The site on this target, a sarcosine oxidase gamma subunit family protein from Acetobacteraceae, posed a problem of mixed chemistry. Its strands, loops and adjoining helix placed hydrophobic side chains beside acidic and basic groups and exposed backbone. An antibody Fv had to cover the nonpolar patches without burying polar atoms unpaired. The structures here were modeled, so every effect on binding is a prediction, not a measurement.

Target sequence: MSDVMTASQARFDVAAGPDLRRWVLQGRDAGLAAGAAAFGLSGVPDMLRTAQVAGGTAARLGPHELVFFAEPDRADAICSALQAGLKDIPSSLVEISDRQVAIDISGPDVELVLSSLSPMDFNIRAFPVGMATRTLLAKADGMVWRTGPQSFRLEVWRSFVPYMTEYLQKVACDVRF

Starting Fv, which served as the first lead: VH: QVQLVQSGAEVKKPGSSVKVSCKASGGTDVFSKFSWVRQAPGQGLEWMGWIILGIGYTNYAQKFQGRVIITADESSNTAYMELNSLKSEDTAVYYCAKAARIYDPGTQYPIGSVIDIWGQGTMVTVSS VL: DIVLTQTPLSLPVSLGDQASISCRSSQSLLDDDGNTFLHWYLQKPGQSPKLLIYKVSNRASGVPDRFSGSGSGTDFTLKISRVEAEDLGVYFCSQTDSSFRTTFGAGTKLELK

In silico complex, binder last:
Amino acid sequence: MSDVMTASQARFDVAAGPDLRRWVLQGRDAGLAAGAAAFGLSGVPDMLRTAQVAGGTAARLGPHELVFFAEPDRADAICSALQAGLKDIPSSLVEISDRQVAIDISGPDVELVLSSLSPMDFNIRAFPVGMATRTLLAKADGMVWRTGPQSFRLEVWRSFVPYMTEYLQKVACDVRF
Amino acid sequence: QVQLVQSGAEVKKPGSSVKVSCKASGGTDVFSKFSWVRQAPGQGLEWMGWIILGIGYTNYAQKFQGRVIITADESSNTAYMELNSLKSEDTAVYYCAKAARIYDPGTQYPIGSVIDIWGQGTMVTVSS
Amino acid sequence: DIVLTQTPLSLPVSLGDQASISCRSSQSLLDDDGNTFLHWYLQKPGQSPKLLIYKVSNRASGVPDRFSGSGSGTDFTLKISRVEAEDLGVYFCSQTDSSFRTTFGAGTKLELK
Repeated sequence: MSDVMTASQARFDVAAGPDLRRWVLQGRDAGLAAGAAAFGLSGVPDMLRTAQVAGGTAARLGPHELVFFAEPDRADAICSALQAGLKDIPSSLVEISDRQVAIDISGPDVELVLSSLSPMDFNIRAFPVGMATRTLLAKADGMVWRTGPQSFRLEVWRSFVPYMTEYLQKVACDVRF
Repeated sequence: QVQLVQSGAEVKKPGSSVKVSCKASGGTDVFSKFSWVRQAPGQGLEWMGWIILGIGYTNYAQKFQGRVIITADESSNTAYMELNSLKSEDTAVYYCAKAARIYDPGTQYPIGSVIDIWGQGTMVTVSS
Repeated sequence: DIVLTQTPLSLPVSLGDQASISCRSSQSLLDDDGNTFLHWYLQKPGQSPKLLIYKVSNRASGVPDRFSGSGSGTDFTLKISRVEAEDLGVYFCSQTDSSFRTTFGAGTKLELK
């Protein structure tokens, strides 16, 4: 008697991330320190870590790079503070809001979904809550960030959204291993 | 602001199929989630499944697995529910409903969703 | 499959009464992230359901503050501090589980004595 195998899907949810304003700060130690202070942080986040303020998040993606995210109602104040705090300090602050979108992925199988996109180790011991890094997500450049025990945010270029949508559709239809 | 308009009432024979449509006006994106929920006359609400509009990702209630097919046409912002092998027990009002996102108050990240906006319902009557 | 049991199934009231409706789940609704996705809906006669309370205790937009939700684990309560005529109808609790599937309680009909 052959068993009838019921197809099972990975248990995950997907949502469009919120509309945020986004800036990349590139600079040396003084620039990163001034940017972090202007953003409202007590210091520059550790490498590949995020830090939160009211209405905003900063991520340290490299030795000379911070990315800032701001909710719409805080964004003008944050932008003004960053510009004032970085005046006269060698650094580059570029707004990238229009180039990137966020995709939130969550659920008990979220690490399996991400492992189909990237060879990185997404186990929570290797990729703890609050960790963020740049990586390839299949063929798309992006940023991946663990926002909770079973949740991640992907930041991708807007032009790669159709590609990511098709890829997620494939993952949603796959039978479990 | 978001409105869900469903197709009209249907009368069906046992053993046949029905396909109900639900058109959304305004406020959708590729990740919008639509549920189908039915209500037999004088009875409670019964969740049938959902679809994420632009990716076609579906999740079905175990009771309806194998009988229900939920689809979407992103270009027209329309979701569809097809129920096969109809029985008299399938006589019900069929609702579509759009989810709203739930945000964590501290981080403002989306942490889940809840059925929020409901269509007007479509009466499906299965009789011999 | 998570079963939600509502009590009472029928709740006769006079206008101005306080009302309390219970929803008990077959297993804890506390997820691994510390969230509980337990919601309440009102269906007035001849209308589609309308969201009242989400995530145990949060009122949906436009819902009067005489409605409150509470509870944890397996036991949840919807309270109406002073029932008005517009509150009459059938109340449903619902939950969404870790596989993102939804179930509803059987409903509690709030009606005049």

Binder residues are marked HC (heavy chain) or LC (light chain), and unmarked residues belong to the target. Numbering runs sequentially along each chain and follows no antibody scheme.

## HC D29->I

The first edit replaced a CDR-H1 aspartate that only grazed A16 with a branched hydrocarbon. Predicted affinity stayed about level, and the starting design remained the current lead. The isoleucine found no steady partner, probably because it lay at the rim of the interface.

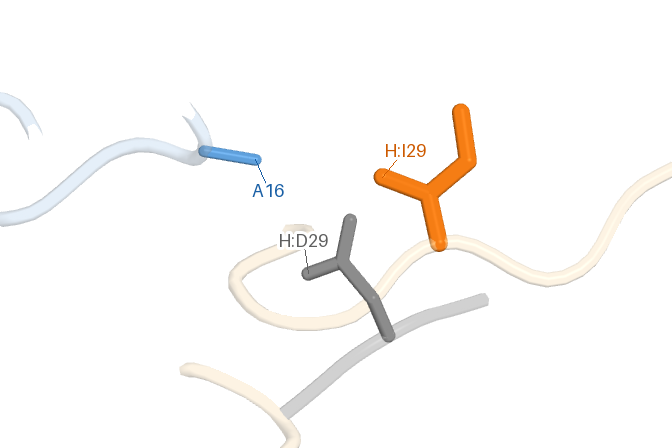
HC D29->I beside target A16, with the old side chain in gray, the new one in orange and the target in blue. In every panel, a dashed line is a polar contact in that particular model; the text goes by what most predictions agree on, which may be fewer bonds.

## HC F31->Y

In CDR-H1, HC F31 packed against V14, A15, A16 and I103, and this edit added a hydroxyl to its ring. Computed binding went down sharply, and the edit was dropped. The variant could not be placed on the target with confidence, so the cause is uncertain. A hydroxyl is costly to bury without a partner, and this nonpolar patch may have offered neither a partner nor room.

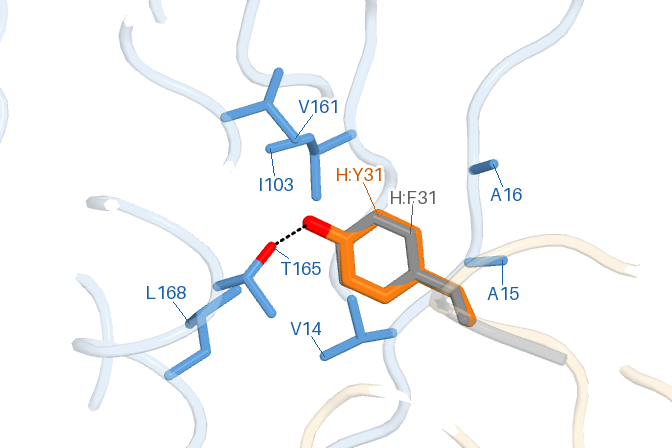
HC F31->Y with target V14, A15, A16, I103, V161, T165 and L168.

## LC D32->E

This CDR-L1 edit lengthened an acidic side chain that had barely reached Q150. Predicted affinity hardly moved, so the current lead stood. The glutamate did hydrogen-bond to Q150, but such a bond may gain little when it merely replaces bonds to water.

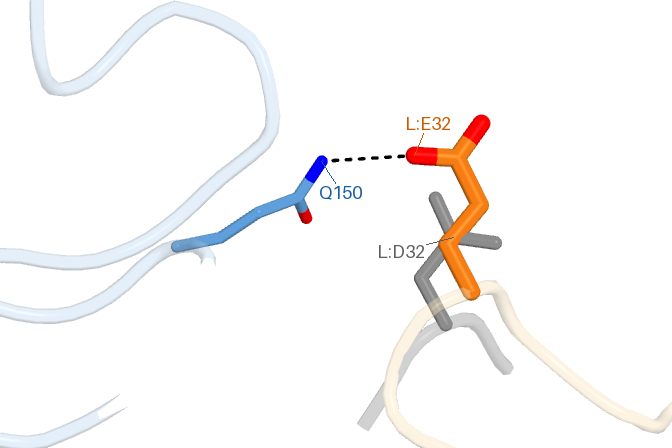
LC D32->E next to target Q150.

## HC G54->A

A methyl group was added to a CDR-H2 glycine that brushed the helix at T165. With computed binding essentially unchanged, the glycine stayed. Alanine touched T165 just as lightly, apparently burying little new surface, and HC Y109 lost its hydrogen bond to Q52.

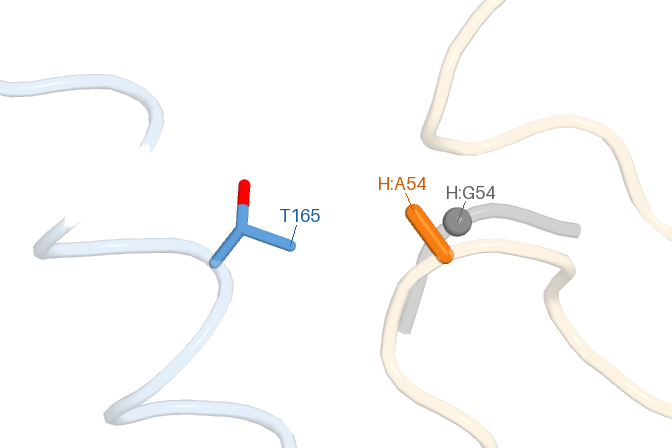
HC G54->A near target T165.

## HC Y109->R

The CDR-H3 tyrosine exchanged here for arginine had hydrogen-bonded to Q52 and T57 and packed against W145, T147 and R153. Predicted affinity rose, and the variant became the current lead. Arginine kept the packing on T147 and hydrogen-bonded to S151. The contacts alone did not explain the gain, though removing a rigid ring may have let the loop settle more comfortably.

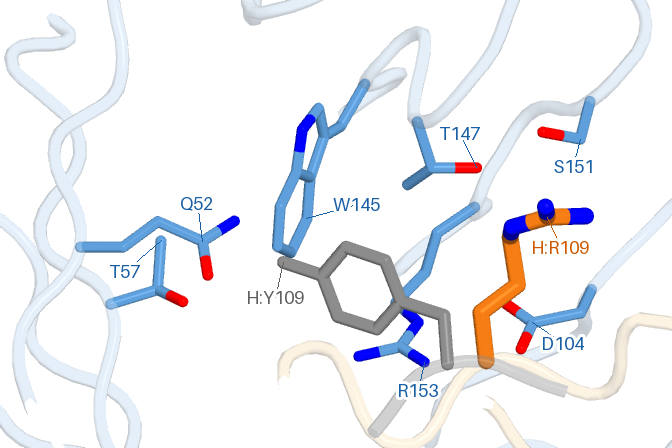
HC Y109->R among target Q52, T57, D104, W145, T147, S151 and R153.

## HC Q108->L

Next door in CDR-H3, a glutamine resting against E71 became leucine. Computed binding went up, and the edit joined HC Y109->R in the current lead. Leucine still packed on E71, while its backbone now hydrogen-bonded to R153. A nonpolar side chain plausibly suited the hydrocarbon part of E71 and nearby P18, and was cheaper to bury than an amide.

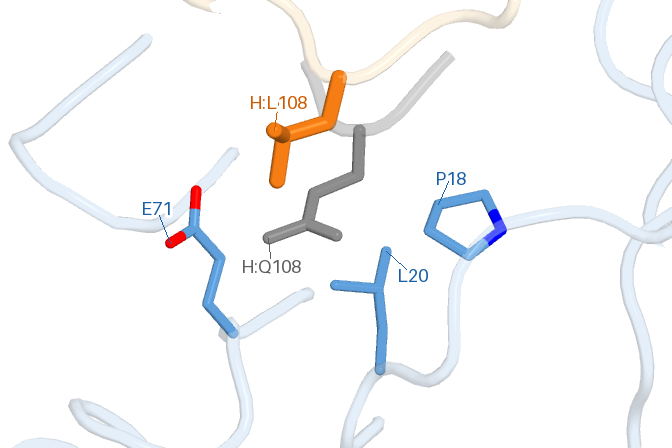
HC Q108->L with target P18, L20 and E71.

## HC I55->L

This CDR-H2 edit moved the branch point of a side chain packed against T165, L168 and Q169 on the helix. It made no real difference to predicted affinity and was not kept. Leucine packed on V14, T165 and L168, with a backbone hydrogen bond to Q169. The patch seemed to accept either aliphatic shape.

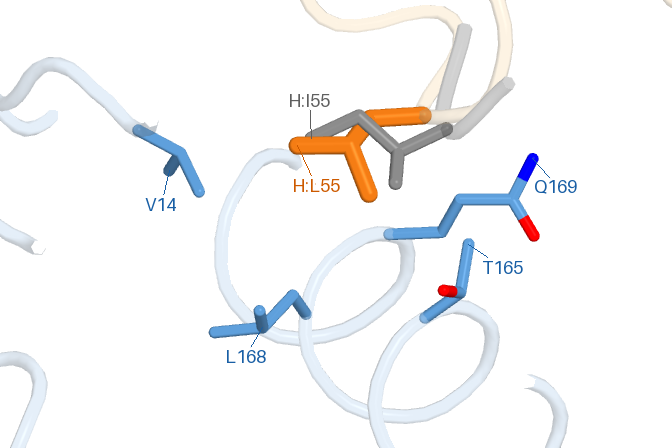
HC I55->L against target V14, T165, L168 and Q169.

## HC Y103->R

Arginine replaced a CDR-H3 tyrosine that made only glancing contact with A16. The result was a rise in predicted affinity, and the edit was carried forward. The arginine formed a salt bridge with D104 and hydrogen-bonded to the backbone of A16, although it also came near the positive R153.

Further along the loop, HC T107 gained packing on W145 and T147 and a backbone hydrogen bond to R153. HC R109 lost its bond to S151, and HC P110 left A15. The new polar anchor and reseated loop probably outweighed these losses and the repulsion.

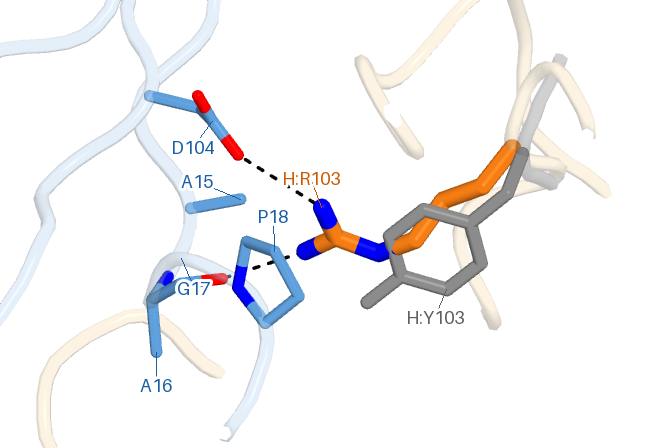
HC Y103->R with target A15, A16, G17, P18 and D104.

## HC D29->I in a new background

The CDR-H1 aspartate, still just skimming A16, was changed to isoleucine in the lead with the edited CDR-H3. Computed binding held steady, and the aspartate was retained. Isoleucine again made no lasting contact, suggesting that hydrophobicity is of little use without a surface in reach.

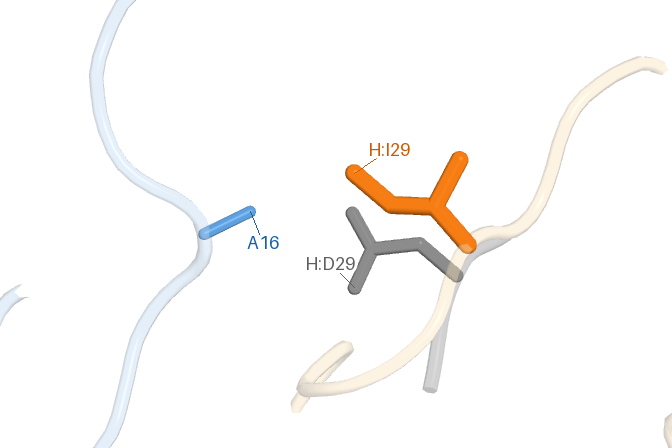
HC D29->I in the later background, beside target A16.

## HC R109->G

This edit removed the whole side chain of a CDR-H3 arginine that by now packed on T147 and G148. Predicted affinity was about the same, and the current lead kept its arginine. Glycine only brushed T147 and R153. HC T107 lost its packing on T147, while HC P110 settled against S106 and S151, and LC D33 against P149. This tolerance suggested that the earlier gain owed more to losing tyrosine than to adding arginine, though the background had changed in between.

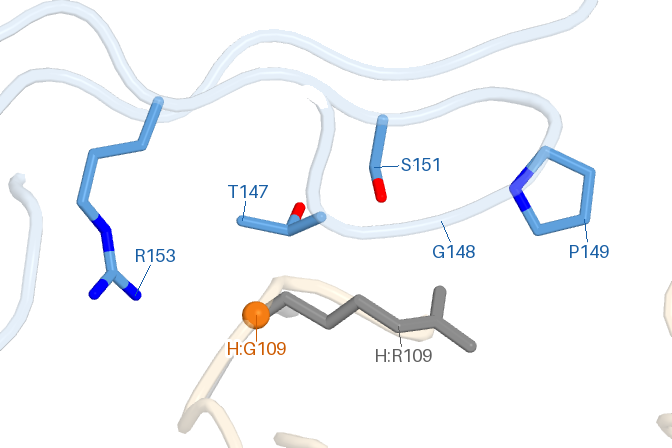
HC R109->G with target T147, G148, P149, S151 and R153.

## HC R103->K

Lysine preserved the charge of the CDR-H3 arginine that linked D104 and the A16 backbone. Predicted affinity fell, so the edit was discarded. Lysine held no steady contact, and HC T107 lost its hold on W145, T147 and R153. The return of the HC R109 bond to S151 and HC P110 packing on A15 did not compensate. Charge alone seemed insufficient: arginine's longer reach and broad guanidinium group can span partners that an amine cannot.

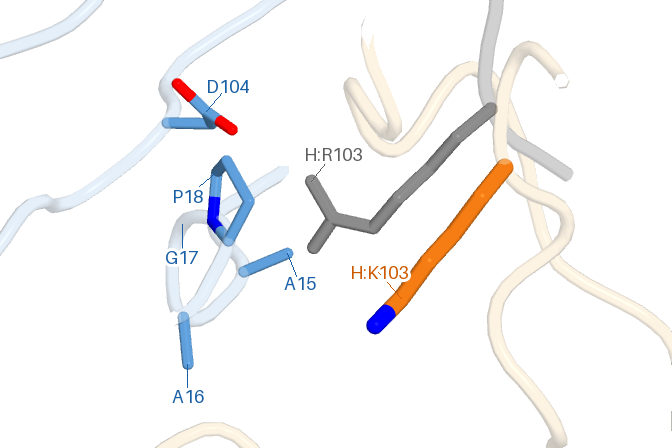
HC R103->K near target A15, A16, G17, P18 and D104.

## HC T58->S

A methyl group was trimmed from this CDR-H2 threonine, whose backbone hydrogen-bonded to Q9. Computed binding showed no clear shift, leaving the current lead in place. Serine barely met Q9, so that bond probably contributed little.

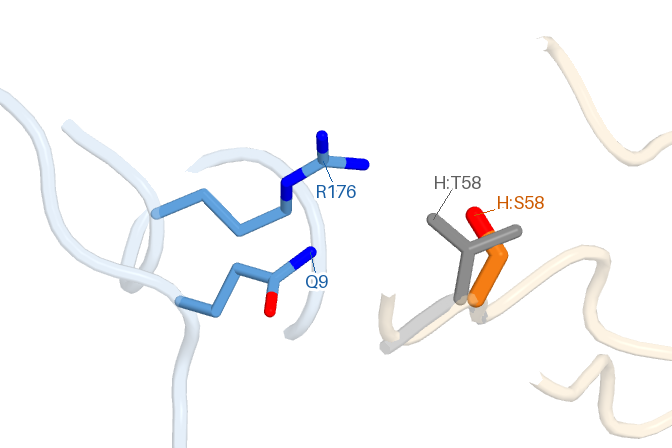
HC T58->S with target Q9 and R176.

## LC D33->I

In CDR-L1, an aspartate lightly touching P149 gave way to isoleucine. The variant matched the current lead in predicted affinity and was set aside. Isoleucine packed on P149 and Q150, and HC R109 hydrogen-bonded to the T147 backbone. However, HC L108 lost its backbone bond to R153, so gains and losses may have canceled.

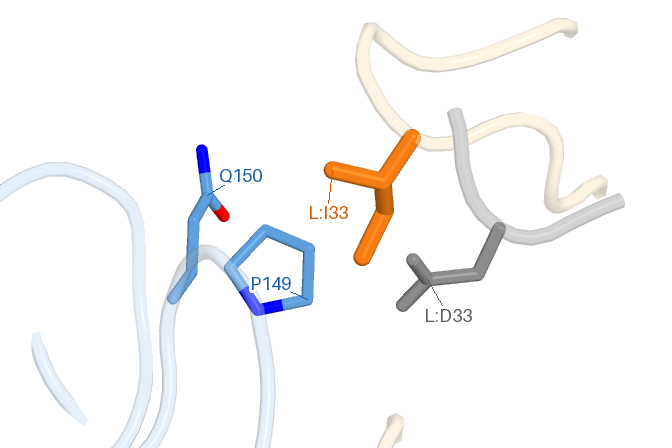
LC D33->I against target P149 and Q150.

## HC R101->T

Threonine replaced a CDR-H3 arginine that formed a salt bridge with D13, hydrogen-bonded to the V14 backbone and packed on A15. Computed binding scarcely changed, and the edit was not adopted. Threonine only grazed A15, and LC F100 lost its packing on R11. The contacts did not explain this tolerance, although HC K33 may have been enough to pair with D13.

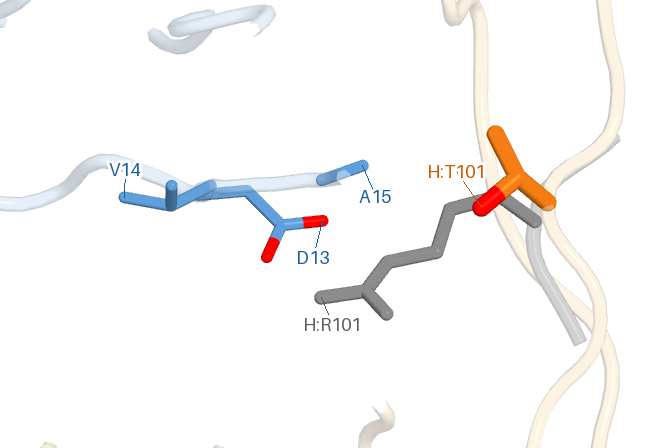
HC R101->T beside target D13, V14 and A15.

## LC F100->Y

This edit added a hydroxyl to the CDR-L3 ring lying against R11, F12, D13 and G107. Predicted affinity neither rose nor fell appreciably, and phenylalanine stayed. Tyrosine packed on F12, D13, G107 and P108 and hydrogen-bonded to the backbone of S106 and G107. Those partners may have repaid the cost of burying the hydroxyl, in contrast to what seemed to happen at HC F31.

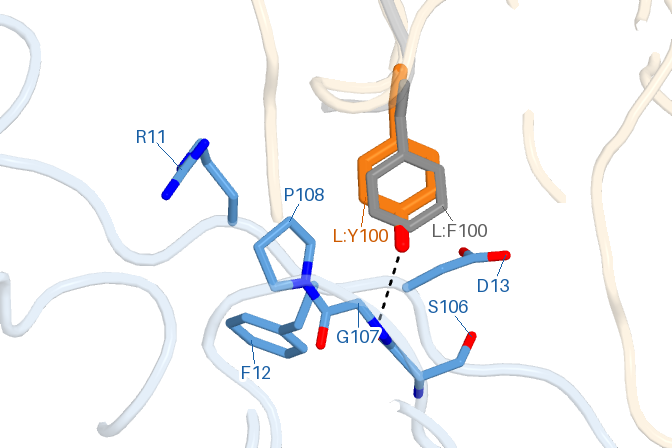
LC F100->Y among target R11, F12, D13, S106, G107 and P108.

## HC R103->D

Here the charge was reversed on the CDR-H3 arginine that engaged D104 and the A16 backbone and lay near R153. Computed binding went down steeply, and the current lead was unchanged. Aspartate made no steady contact, probably being too short and repelled by D104. HC R101 took over D104 and the A16 backbone, but gave up D13, V14 and A15 to do so.

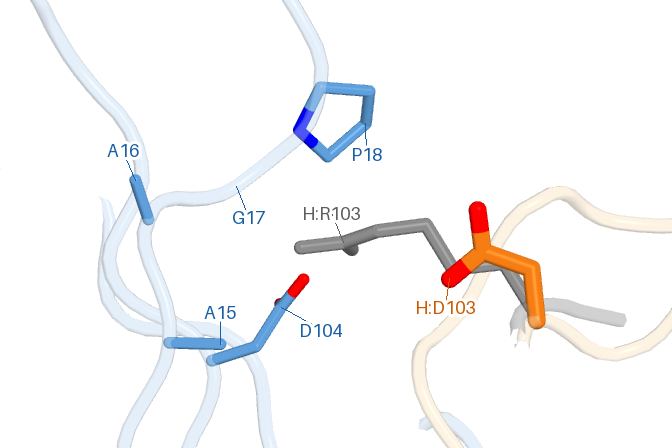
HC R103->D with target A15, A16, G17, P18 and D104.

## LC D33->L

Leucine was tried in place of the CDR-L1 aspartate at the edge of P149. Little changed in predicted affinity, and the edit was left out. Like isoleucine, leucine packed on P149 and Q150 while HC L108 lost its backbone bond to R153, hinting at the same trade-off.

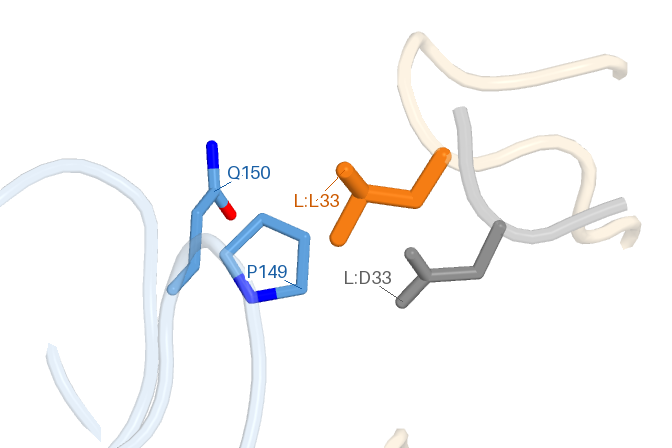
LC D33->L next to target P149 and Q150.

## What the target wants from a binder

The best design carried HC Y103->R + HC Q108->L + HC Y109->R, all in CDR-H3. Its predicted affinity rose far above that of the start, and its interface was modeled with confidence.

Final sequence: VH: QVQLVQSGAEVKKPGSSVKVSCKASGGTDVFSKFSWVRQAPGQGLEWMGWIILGIGYTNYAQKFQGRVIITADESSNTAYMELNSLKSEDTAVYYCAKAARIRDPGTLRPIGSVIDIWGQGTMVTVSS VL: DIVLTQTPLSLPVSLGDQASISCRSSQSLLDDDGNTFLHWYLQKPGQSPKLLIYKVSNRASGVPDRFSGSGSGTDFTLKISRVEAEDLGVYFCSQTDSSFRTTFGAGTKLELK

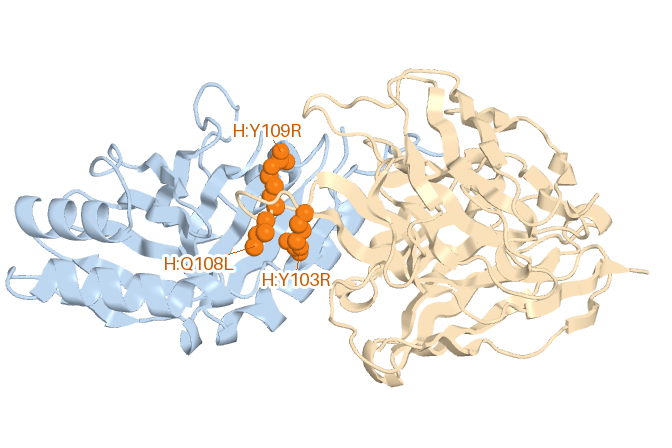
The final complex, with the target in pale blue, the binder in pale orange and side chains that differ from the start as orange spheres.

The predictions favored two anchors: phenylalanine at HC 31 on the nonpolar patch of V14, A15, A16 and I103, and arginine at HC 103 bridging D104 and the A16 backbone. They also favored leucine at HC 108 against P18 and E71, with the backbone of HC T107 and HC L108 bonded to R153. At HC 109, arginine was preferred to tyrosine, but glycine served about as well.

Either aliphatic residue tried at HC 55 suited the helix, and either aromatic ring at LC 100 suited the surface around F12 and G107. HC K33 paired with D13, and HC Y57 engaged A10, F12 and A172, but neither was edited, so their importance remained untested.

The predictions argued against a hydroxyl on the HC 31 ring and against lysine or, especially, aspartate at HC 103. Extra contacts at the rim, as at LC 32 and LC 33, brought no computed gain.